Mutating an antibody Fv against the transcriptional regulator KmtR

The site on KmtR, a bacterial helix-turn-helix regulator, posed a problem of mixed chemistry. Prolines and other nonpolar residues lay among hydroxyls, amides and charges, spread over helices, loops and strands. An antibody had to cover the greasy parts without depriving the polar groups of hydrogen-bond partners. All structures and binding outcomes here were computed, and none was tested by experiment.

Target sequence: MYADSGPDPLPDDQVCLVVEVFRMLADATRVQVLWSLADREMSVNELAEQVGKPAPSVSQHLAKLRMARLVRTRRDGTTIFYRLENEHVRQLVIDAVFNAEHAGPGIPRHHRAAGGLQSVAKASATKDVG

Starting antibody: VH: QVQLQQPGTDLVKPGASVKLSCKASGYSFLIVDRHWVKQRPGQGLEWIGNILPFDGEINQNEKFKNKATLTVDKSSSTAYMHLSSLTSEDSAVYYCAILDDDHSYWGQGTTLTVSS VL: DIVMTQSQKFMSTSVGDRVSVTCKASQNVRDFLAWYQQKPGQSPKALIYSASKHSSGVPDRFTGSGSGTDFTLTISDVQSEDLTEYFCEQNFWFNITFGGGTKLEIK

In silico complex, binder last:
Amino acid sequence: MYADSGPDPLPDDQVCLVVEVFRMLADATRVQVLWSLADREMSVNELAEQVGKPAPSVSQHLAKLRMARLVRTRRDGTTIFYRLENEHVRQLVIDAVFNAEHAGPGIPRHHRAAGGLQSVAKASATKDVG
Amino acid sequence: QVQLQQPGTDLVKPGASVKLSCKASGYSFLIVDRHWVKQRPGQGLEWIGNILPFDGEINQNEKFKNKATLTVDKSSSTAYMHLSSLTSEDSAVYYCAILDDDHSYWGQGTTLTVSS
Amino acid sequence: DIVMTQSQKFMSTSVGDRVSVTCKASQNVRDFLAWYQQKPGQSPKALIYSASKHSSGVPDRFTGSGSGTDFTLTISDVQSEDLTEYFCEQNFWFNITFGGGTKLEIK
Repeated sequence: MYADSGPDPLPDDQVCLVVEVFRMLADATRVQVLWSLADREMSVNELAEQVGKPAPSVSQHLAKLRMARLVRTRRDGTTIFYRLENEHVRQLVIDAVFNAEHAGPGIPRHHRAAGGLQSVAKASATKDVG
Repeated sequence: QVQLQQPGTDLVKPGASVKLSCKASGYSFLIVDRHWVKQRPGQGLEWIGNILPFDGEINQNEKFKNKATLTVDKSSSTAYMHLSSLTSEDSAVYYCAILDDDHSYWGQGTTLTVSS
Repeated sequence: DIVMTQSQKFMSTSVGDRVSVTCKASQNVRDFLAWYQQKPGQSPKALIYSASKHSSGVPDRFTGSGSGTDFTLTISDVQSEDLTEYFCEQNFWFNITFGGGTKLEIK
């Protein structure tokens, strides 16, 4: 809650951090990855199958999410499992999905969210140039 | 443009170790995985693993777990692969690469010869 | 590991011909299949990704087809520079795996 008593601007460095979070969310694959992680840990191969993207592509998206501190890792033997960084990230992802379903009946249809979100996410899933 | 620079050849004796380098040039690749691929003469390609330069995170083929060690020096944008306990089976061309679903960039490869 | 098999190690052809290189995956890799060209002494060059999509700068005479486990690279109107080696690659799963290669030779 940044504006509890008034509209003081955020410091520039804090604005940059917040912008980076939204930049990560502005990609259809990364949204699907984050959503897949909302309830459990997953490996790169599990995420690749879940989101329907090649493992190298998913690995690159996960790298960007690690840089932005939106996911963390746990190694179990030779397998790396990914999870959302913390409860704030989990809530952010859930809120974004729930907000996108605002025009619906109010209860999210998690297994169908890709249909509605894919219309919006299709516009944002064009390849990031930079 | 992304370019991956590798030394052209290395000649080593059995039982020794070698450290192969892959220097990247171009903009912003701390967040781009570096893949390593082995190609023996007259044979196909074998994926060894990858490493993310930013944090050193590795995905590796179990076959190479005790043969190859991947590291990175992010200040010089250089990825390294250390090969240990060399035998004639390790004689190959070793490529570093950036592999993505719609494009790839390959180094020129280092030809490693393990010979008495 | 997903085994990628190119049963034809060598194929004879002539300039102007149409030739097809096949690749079989041991498991369903959907359309996450790439084709590479490799000339002697050079690194691999990507031709096709996602089974059928052209990498940047690839001539229209190269066509990828198939899905699941059976894939084909077709070269129409073969040029002299096409008489080299071709590999398939699955990249749906780590470990990434490659076919053994098919070398096109002049008849």

Residues are numbered sequentially along each chain, without an antibody numbering scheme. Antibody residues are labelled heavy-chain or light-chain, and every mutation was made in the antibody.

Variant 1. Heavy-chain N50E was combined with light-chain F32W and F92G. Heavy-chain N50 had no steady contact, light-chain F32 lay against target G52, K53 and P54, and light-chain F92 touched target A48 and shared a backbone hydrogen bond with A55. Swapped into the starting design, the mutations left predicted binding about the same, and were not kept. The glutamate hydrogen-bonded to target S59, tryptophan covered the same loop, and glycine retained the backbone bond. Packing on target A48 and E49 was lost, so gains and losses may have cancelled.

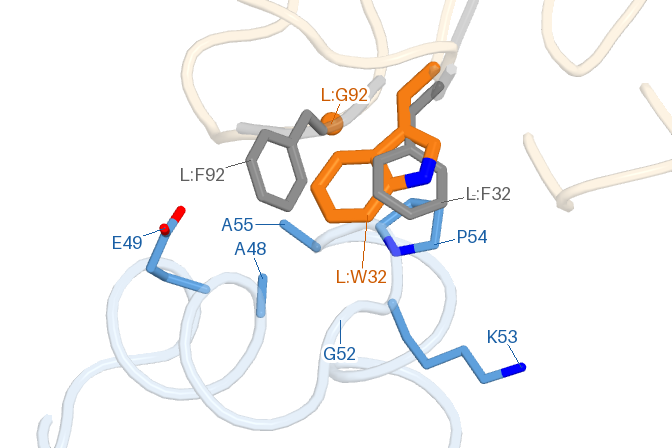
Light-chain F92G and F32W near target A48, E49 and G52 to A55, with old side chains gray, new ones orange and target residues blue. Throughout, dashed lines are the polar contacts of just the one model drawn; the text goes by what most predictions agree on, which may be fewer bonds.

Variant 2. This variant carried heavy-chain D102E and light-chain F32Y and F94T. Heavy-chain D102 lacked a steady partner, and light-chain F32 covered the target's G52 to P54 loop. Light-chain F94, in CDR-L3, nestled against target V44, A55, P56 and S59, its backbone bonded to N45. Prediction placed the variant far below the starting design, with no reliable binding geometry. Threonine probably could not fill the space of the ring, though the other mutations may have contributed.

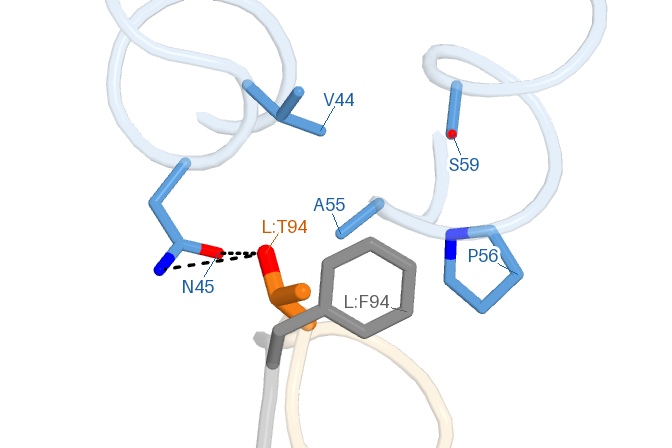
Light-chain F94T beside target V44, N45, A55, P56 and S59.

Variant 3. Heavy-chain L52N replaced a CDR-H2 leucine resting on target A63, while light-chain N91W replaced an asparagine that only grazed target P54, A55 and P56. Affinity was estimated to be close to that of the starting design, which remained in place. Tryptophan lay against both prolines, a natural pairing of rings, but the new asparagine scarcely reached target A63 and R66. Packing gained in one place may have been surrendered in the other.

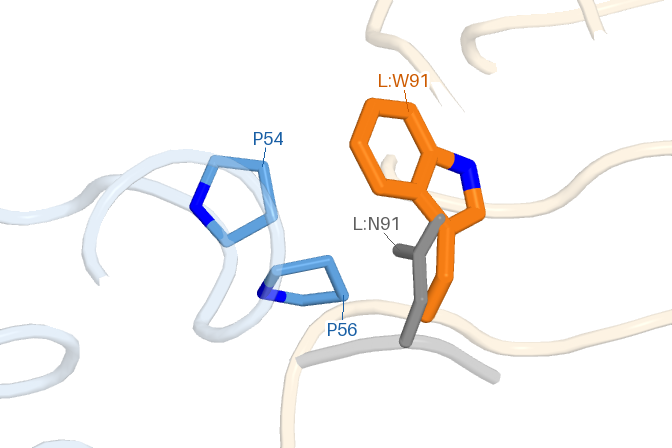
Light-chain N91W with target P54 and P56.

Variant 4. Heavy-chain D33N and F54D came with light-chain I96V. Heavy-chain D33 hydrogen-bonded to target S59 and leaned on Q60, heavy-chain F54 contacted target M67, and light-chain I96 contacted target P56. The predicted effect on engagement was a large reduction, and the complex could not be modelled with confidence. Putting a charge beside methionine while trimming a proline contact plausibly eroded the nonpolar packing, but no mutation was tested alone.

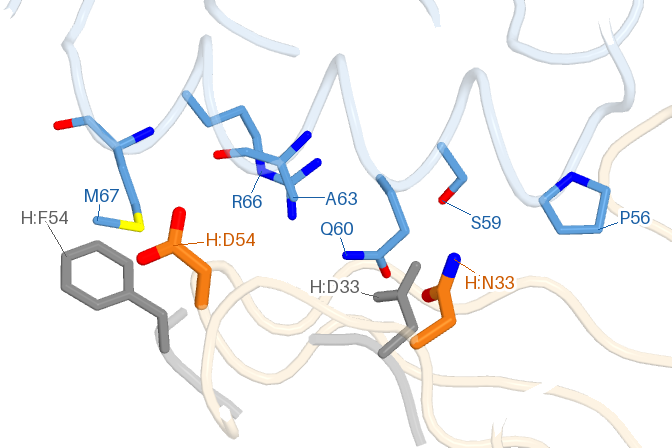
Heavy-chain F54D and D33N laid onto the earlier design's pose, near target S59, Q60, A63 and M67.

Variant 5. The mutations were heavy-chain I31V and E57I and light-chain F92S. The backbone of heavy-chain I31 bonded to target Q60, heavy-chain E57 lay along target R66 and I80, and light-chain F92 met target A48 and A55. Together they boosted predicted binding, and all were carried forward. Valine kept the backbone bond and added packing on target M67, isoleucine rested on R66, and serine only brushed A48 and A55. The glutamate had formed no salt bridge, so a nonpolar residue may have better suited the arginine's hydrocarbon stem.

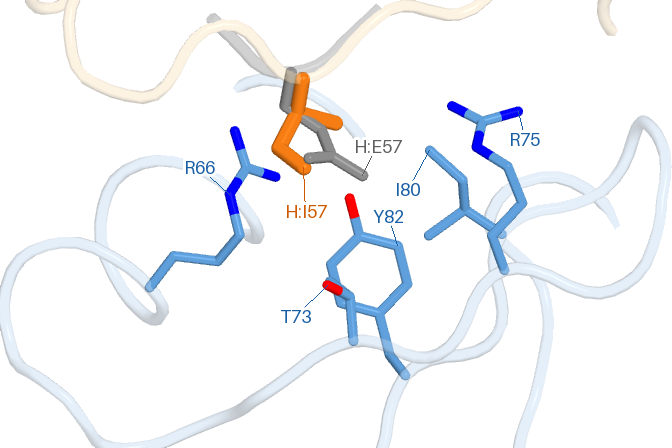
Heavy-chain E57I among target R66, R75, I80 and Y82.

Variant 6. Heavy-chain V32D was joined by light-chain N91E and W93S. Heavy-chain V32 barely reached target Q60, light-chain N91 now touched target P56 and bonded backbone to backbone with A55, and light-chain W93 lay on target N45. The prediction fell below the best design so far. Aspartate gained a hydrogen bond to target Q60 and glutamate preserved the asparagine's contacts, but serine hardly touched the target, and heavy-chain I58 lost its backbone bond to target R75. The lost aromatic surface, or the cost of burying new charges, may have outweighed the gain.

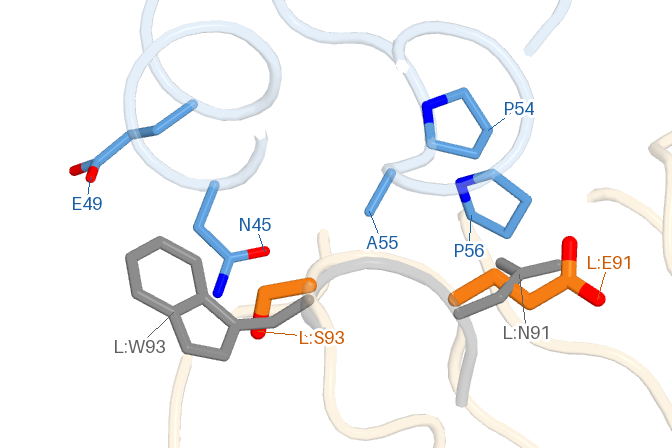
Light-chain N91E and W93S near target N45, E49, A55 and P56.

Variant 7. Heavy-chain D33K was paired with light-chain R30K and F32L. Heavy-chain D33 bonded to target S59 and Q60. In CDR-L1, light-chain R30 bonded to the backbone of target E49, and light-chain F32 covered the nearby loop. Estimated affinity was much lower than that of the best design so far, and no trustworthy pose emerged. Lysine cannot accept a side-chain hydrogen bond as aspartate can, which may have mattered, although both light-chain contacts were also at risk.

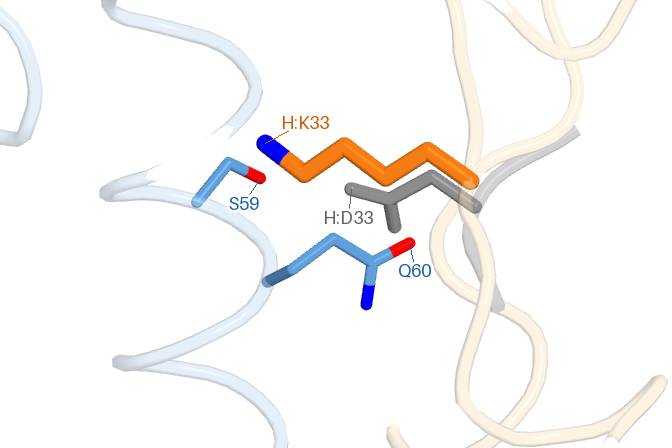
Heavy-chain D33K laid onto the earlier design's pose, beside target S59 and Q60.

Variant 8. Heavy-chain I57G removed the side chain lying on target R66, and light-chain F94D replaced the ring set among target V44, A55, P56 and S59. Predicted engagement dropped sharply, leaving no dependable model of the complex. Both mutations took away nonpolar surface, and a carboxylate would probably be poorly solvated where the ring had been.

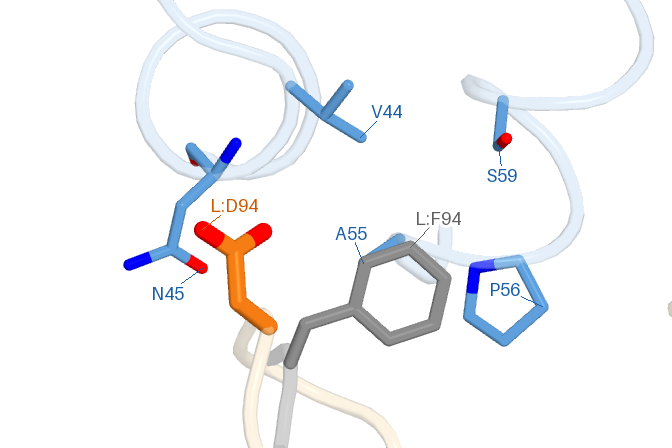
Light-chain F94D with target V44, N45, A55, P56 and S59.

Variant 9. In CDR-H3, heavy-chain L99F changed a residue that skimmed target P56, and heavy-chain D101P changed one that rested on target P54. Swapped into the best design so far, the pair did little to predicted binding and was not retained. Phenylalanine found no steady partner and proline just brushed target S57, suggesting that neither original side chain bore much of the load.

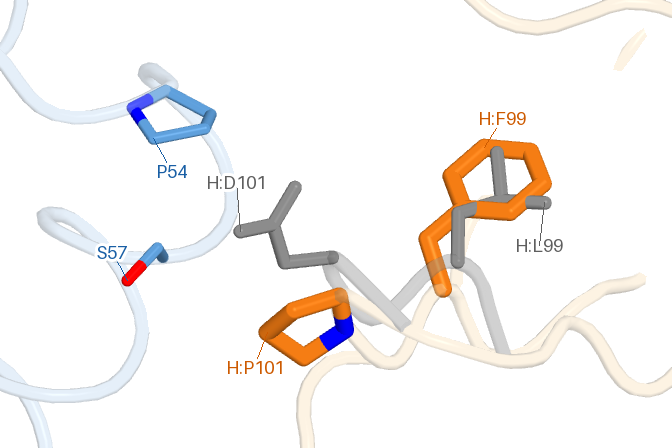
Heavy-chain D101P and L99F near target P54 and S57.

Variant 10. Light-chain R30K and F32Y altered the arginine bonded to the backbone of target E49 and the ring over target G52, K53 and P54. Prediction put this variant far beneath the best design so far, without a credible pose. Lysine keeps the charge but lacks arginine's reach and hydrogen-bonding geometry, and tyrosine's hydroxyl may have been awkwardly placed. Bulk alone was an unlikely cause, since tryptophan had fitted at light-chain position 32.

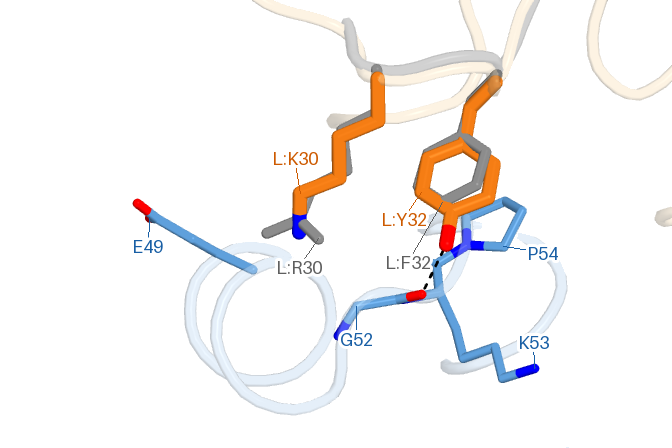
Light-chain F32Y and R30K beside target E49, G52, K53 and P54.

Variant 11. Heavy-chain D33N and I58A changed the aspartate bonded to target S59 and Q60 and the isoleucine whose backbone bonded to target R75. Affinity was estimated to exceed that of the best design so far, and both mutations were adopted. Asparagine kept its bonds, packed against target Q60 and added a bond to the backbone of P56, probably because an amide can donate as well as accept. Alanine merely grazed target I80. Heavy-chain D100 gained a bond to target Q60, while heavy-chain V31 traded its own for packing on target A63 and K64. The collapse of variant 4 therefore probably involved its other mutations.

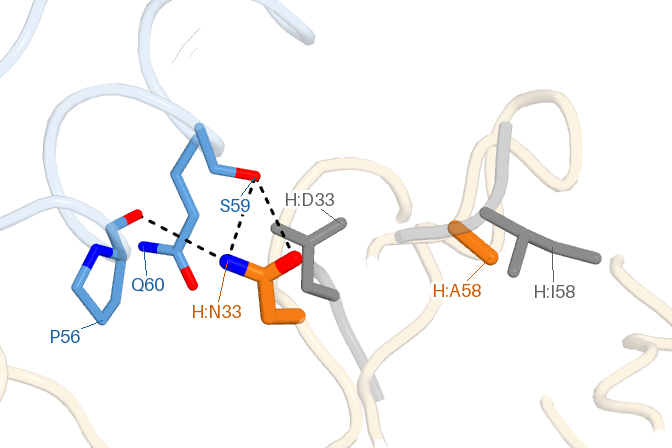
Heavy-chain D33N and I58A, with target P56, S59 and Q60.

Variant 12. Heavy-chain I57V and N59G accompanied light-chain R30V. Heavy-chain I57 now lay on target R66 and I80, heavy-chain N59 was a marginal neighbour of target V44 and S59, and light-chain R30 engaged target E49 and G52. Predicted engagement was greatly reduced, and the antibody could not be placed reliably. Every side chain had shrunk, and valine's inability to replace the arginine's hydrogen bond was one plausible cause.

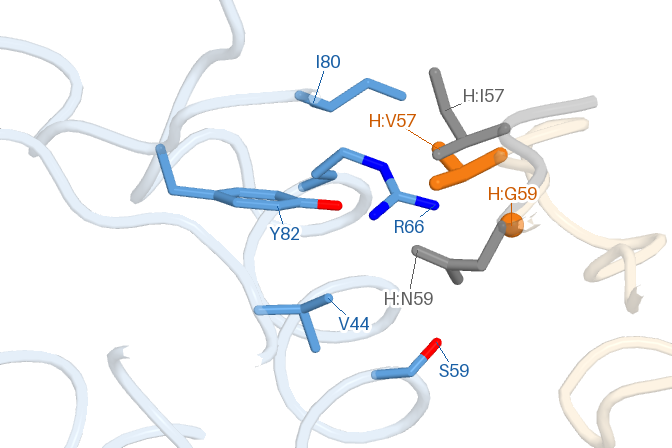
Heavy-chain I57V and N59G laid onto the earlier design's pose, near target V44, S59, R66 and I80.

Variant 13. Heavy-chain L52I altered the contact with target A63, and light-chain F32H altered the ring over target G52, K53 and P54. The pair strengthened predicted binding and entered the best design so far. Isoleucine still touched target A63. Histidine stayed against K53 and P54 and hydrogen-bonded to the backbone of G52, suggesting that a polar ring suited this loop. Heavy-chain V32 and light-chain S92 and W93 also gained contacts, while heavy-chain E62 lost a bond to target T78. Neither mutation could be credited alone.

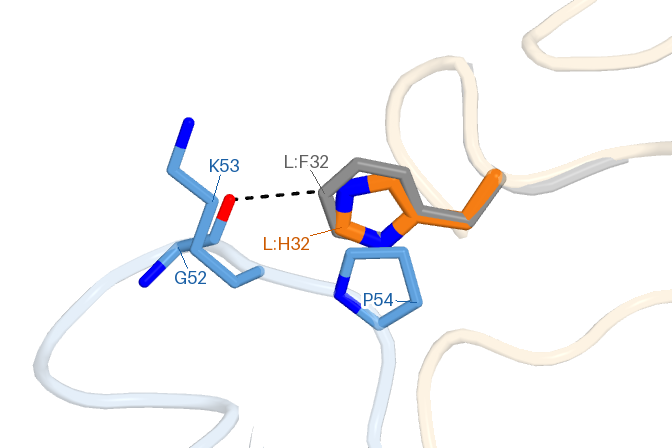
Light-chain F32H against target G52, K53 and P54.

Variant 14. Heavy-chain N33Q lengthened the amide bonded to target P56, S59 and Q60, while light-chain R30H replaced the arginine at target E49 and G52. The variant was predicted to fall below the best design so far. Glutamine maintained and extended the bonding, but histidine barely reached target E49. Heavy-chain V32, I57 and D100 lost contacts, though heavy-chain V31 and E62 regained bonds. The missing arginine or a shift forced by the longer amide could have been responsible.

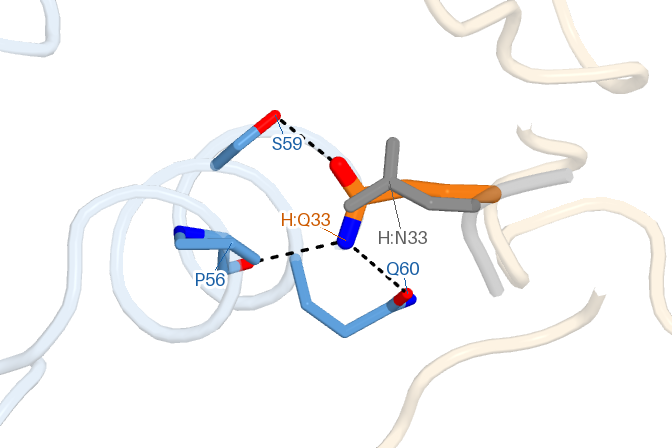
Heavy-chain N33Q with target P56, S59 and Q60.

Variant 15. Heavy-chain N59Y enlarged a residue at the fringe of target V44 and S59, and light-chain N91S shortened one that met target A55 and P56. Estimated affinity stayed close to that of the best design so far, so neither was kept. Tyrosine packed against target V44 and S59 and bonded to Y82, serine preserved the existing contacts, and light-chain R30 formed a salt bridge with target E49. These added contacts did not explain the flat result.

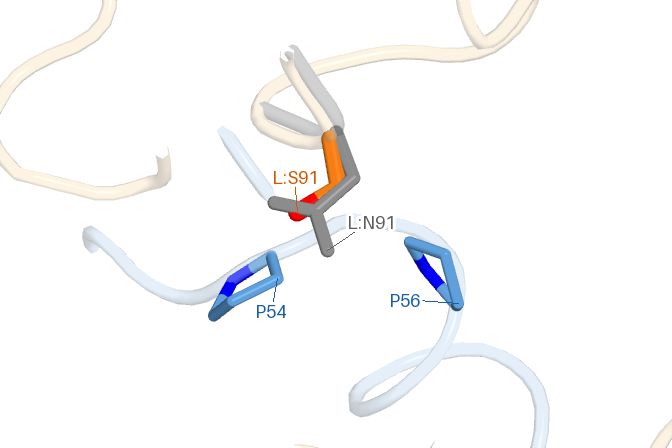
Light-chain N91S near target P54 and P56.

Variant 16. Heavy-chain D100F and D101A came with light-chain N91A. Heavy-chain D100 bonded to target Q60, heavy-chain D101 grazed target P54, and light-chain N91 met target A55 and P56. Predicted engagement was far poorer than for the best design so far, with no convincing pose. Since the latter positions had tolerated other substitutions, losing the aspartate's bond to target Q60 was a reasonable but unproven explanation.

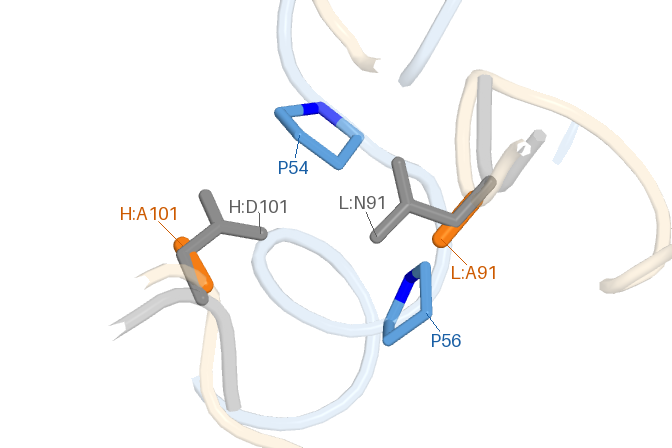
Light-chain N91A and heavy-chain D101A laid onto the earlier design's pose, near target P54 and P56.

The best design overall was variant 13, with a confidently modelled interface and far better predicted binding than the start. It carried heavy-chain I31V, D33N, L52I, E57I and I58A, and light-chain F32H and F92S.

Final antibody: VH: QVQLQQPGTDLVKPGASVKLSCKASGYSFLVVNRHWVKQRPGQGLEWIGNIIPFDGIANQNEKFKNKATLTVDKSSSTAYMHLSSLTSEDSAVYYCAILDDDHSYWGQGTTLTVSS VL: DIVMTQSQKFMSTSVGDRVSVTCKASQNVRDHLAWYQQKPGQSPKALIYSASKHSSGVPDRFTGSGSGTDFTLTISDVQSEDLTEYFCEQNSWFNITFGGGTKLEIK

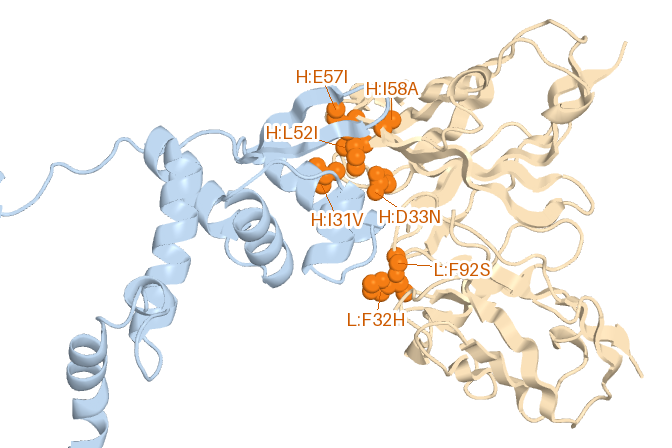
The final complex, with the target pale blue, the antibody pale orange and side chains that differ from the start shown as orange spheres.

Although mutations were always tested in groups, the predictions favored a recognisable pattern. Around target P56, S59 and Q60, they favored a short amide at heavy-chain 33, supported by aspartate at heavy-chain 100. Target A63, M67, R66 and I80 were best covered by nonpolar side chains at heavy-chain 31, 52, 54 and 57, with heavy-chain D55 supplying a salt bridge to R66.

On the light chain, they favored phenylalanine at 94 against target V44, A55 and P56, tryptophan at 93 over target N45 and E49, and isoleucine at 96 on target P56. Arginine at 30 and histidine at 32 provided hydrogen bonds to the target backbone at E49 and G52. Light-chain 91 and 92 bonded through their own backbones and allowed more variety.

The predictions argued against replacing light-chain R30, even with lysine, against shrinking or charging the aromatic contacts, and against tyrosine or leucine at light-chain 32, lysine at heavy-chain 33, or shortening heavy-chain I57. Extra contacts alone did not guarantee better predicted binding.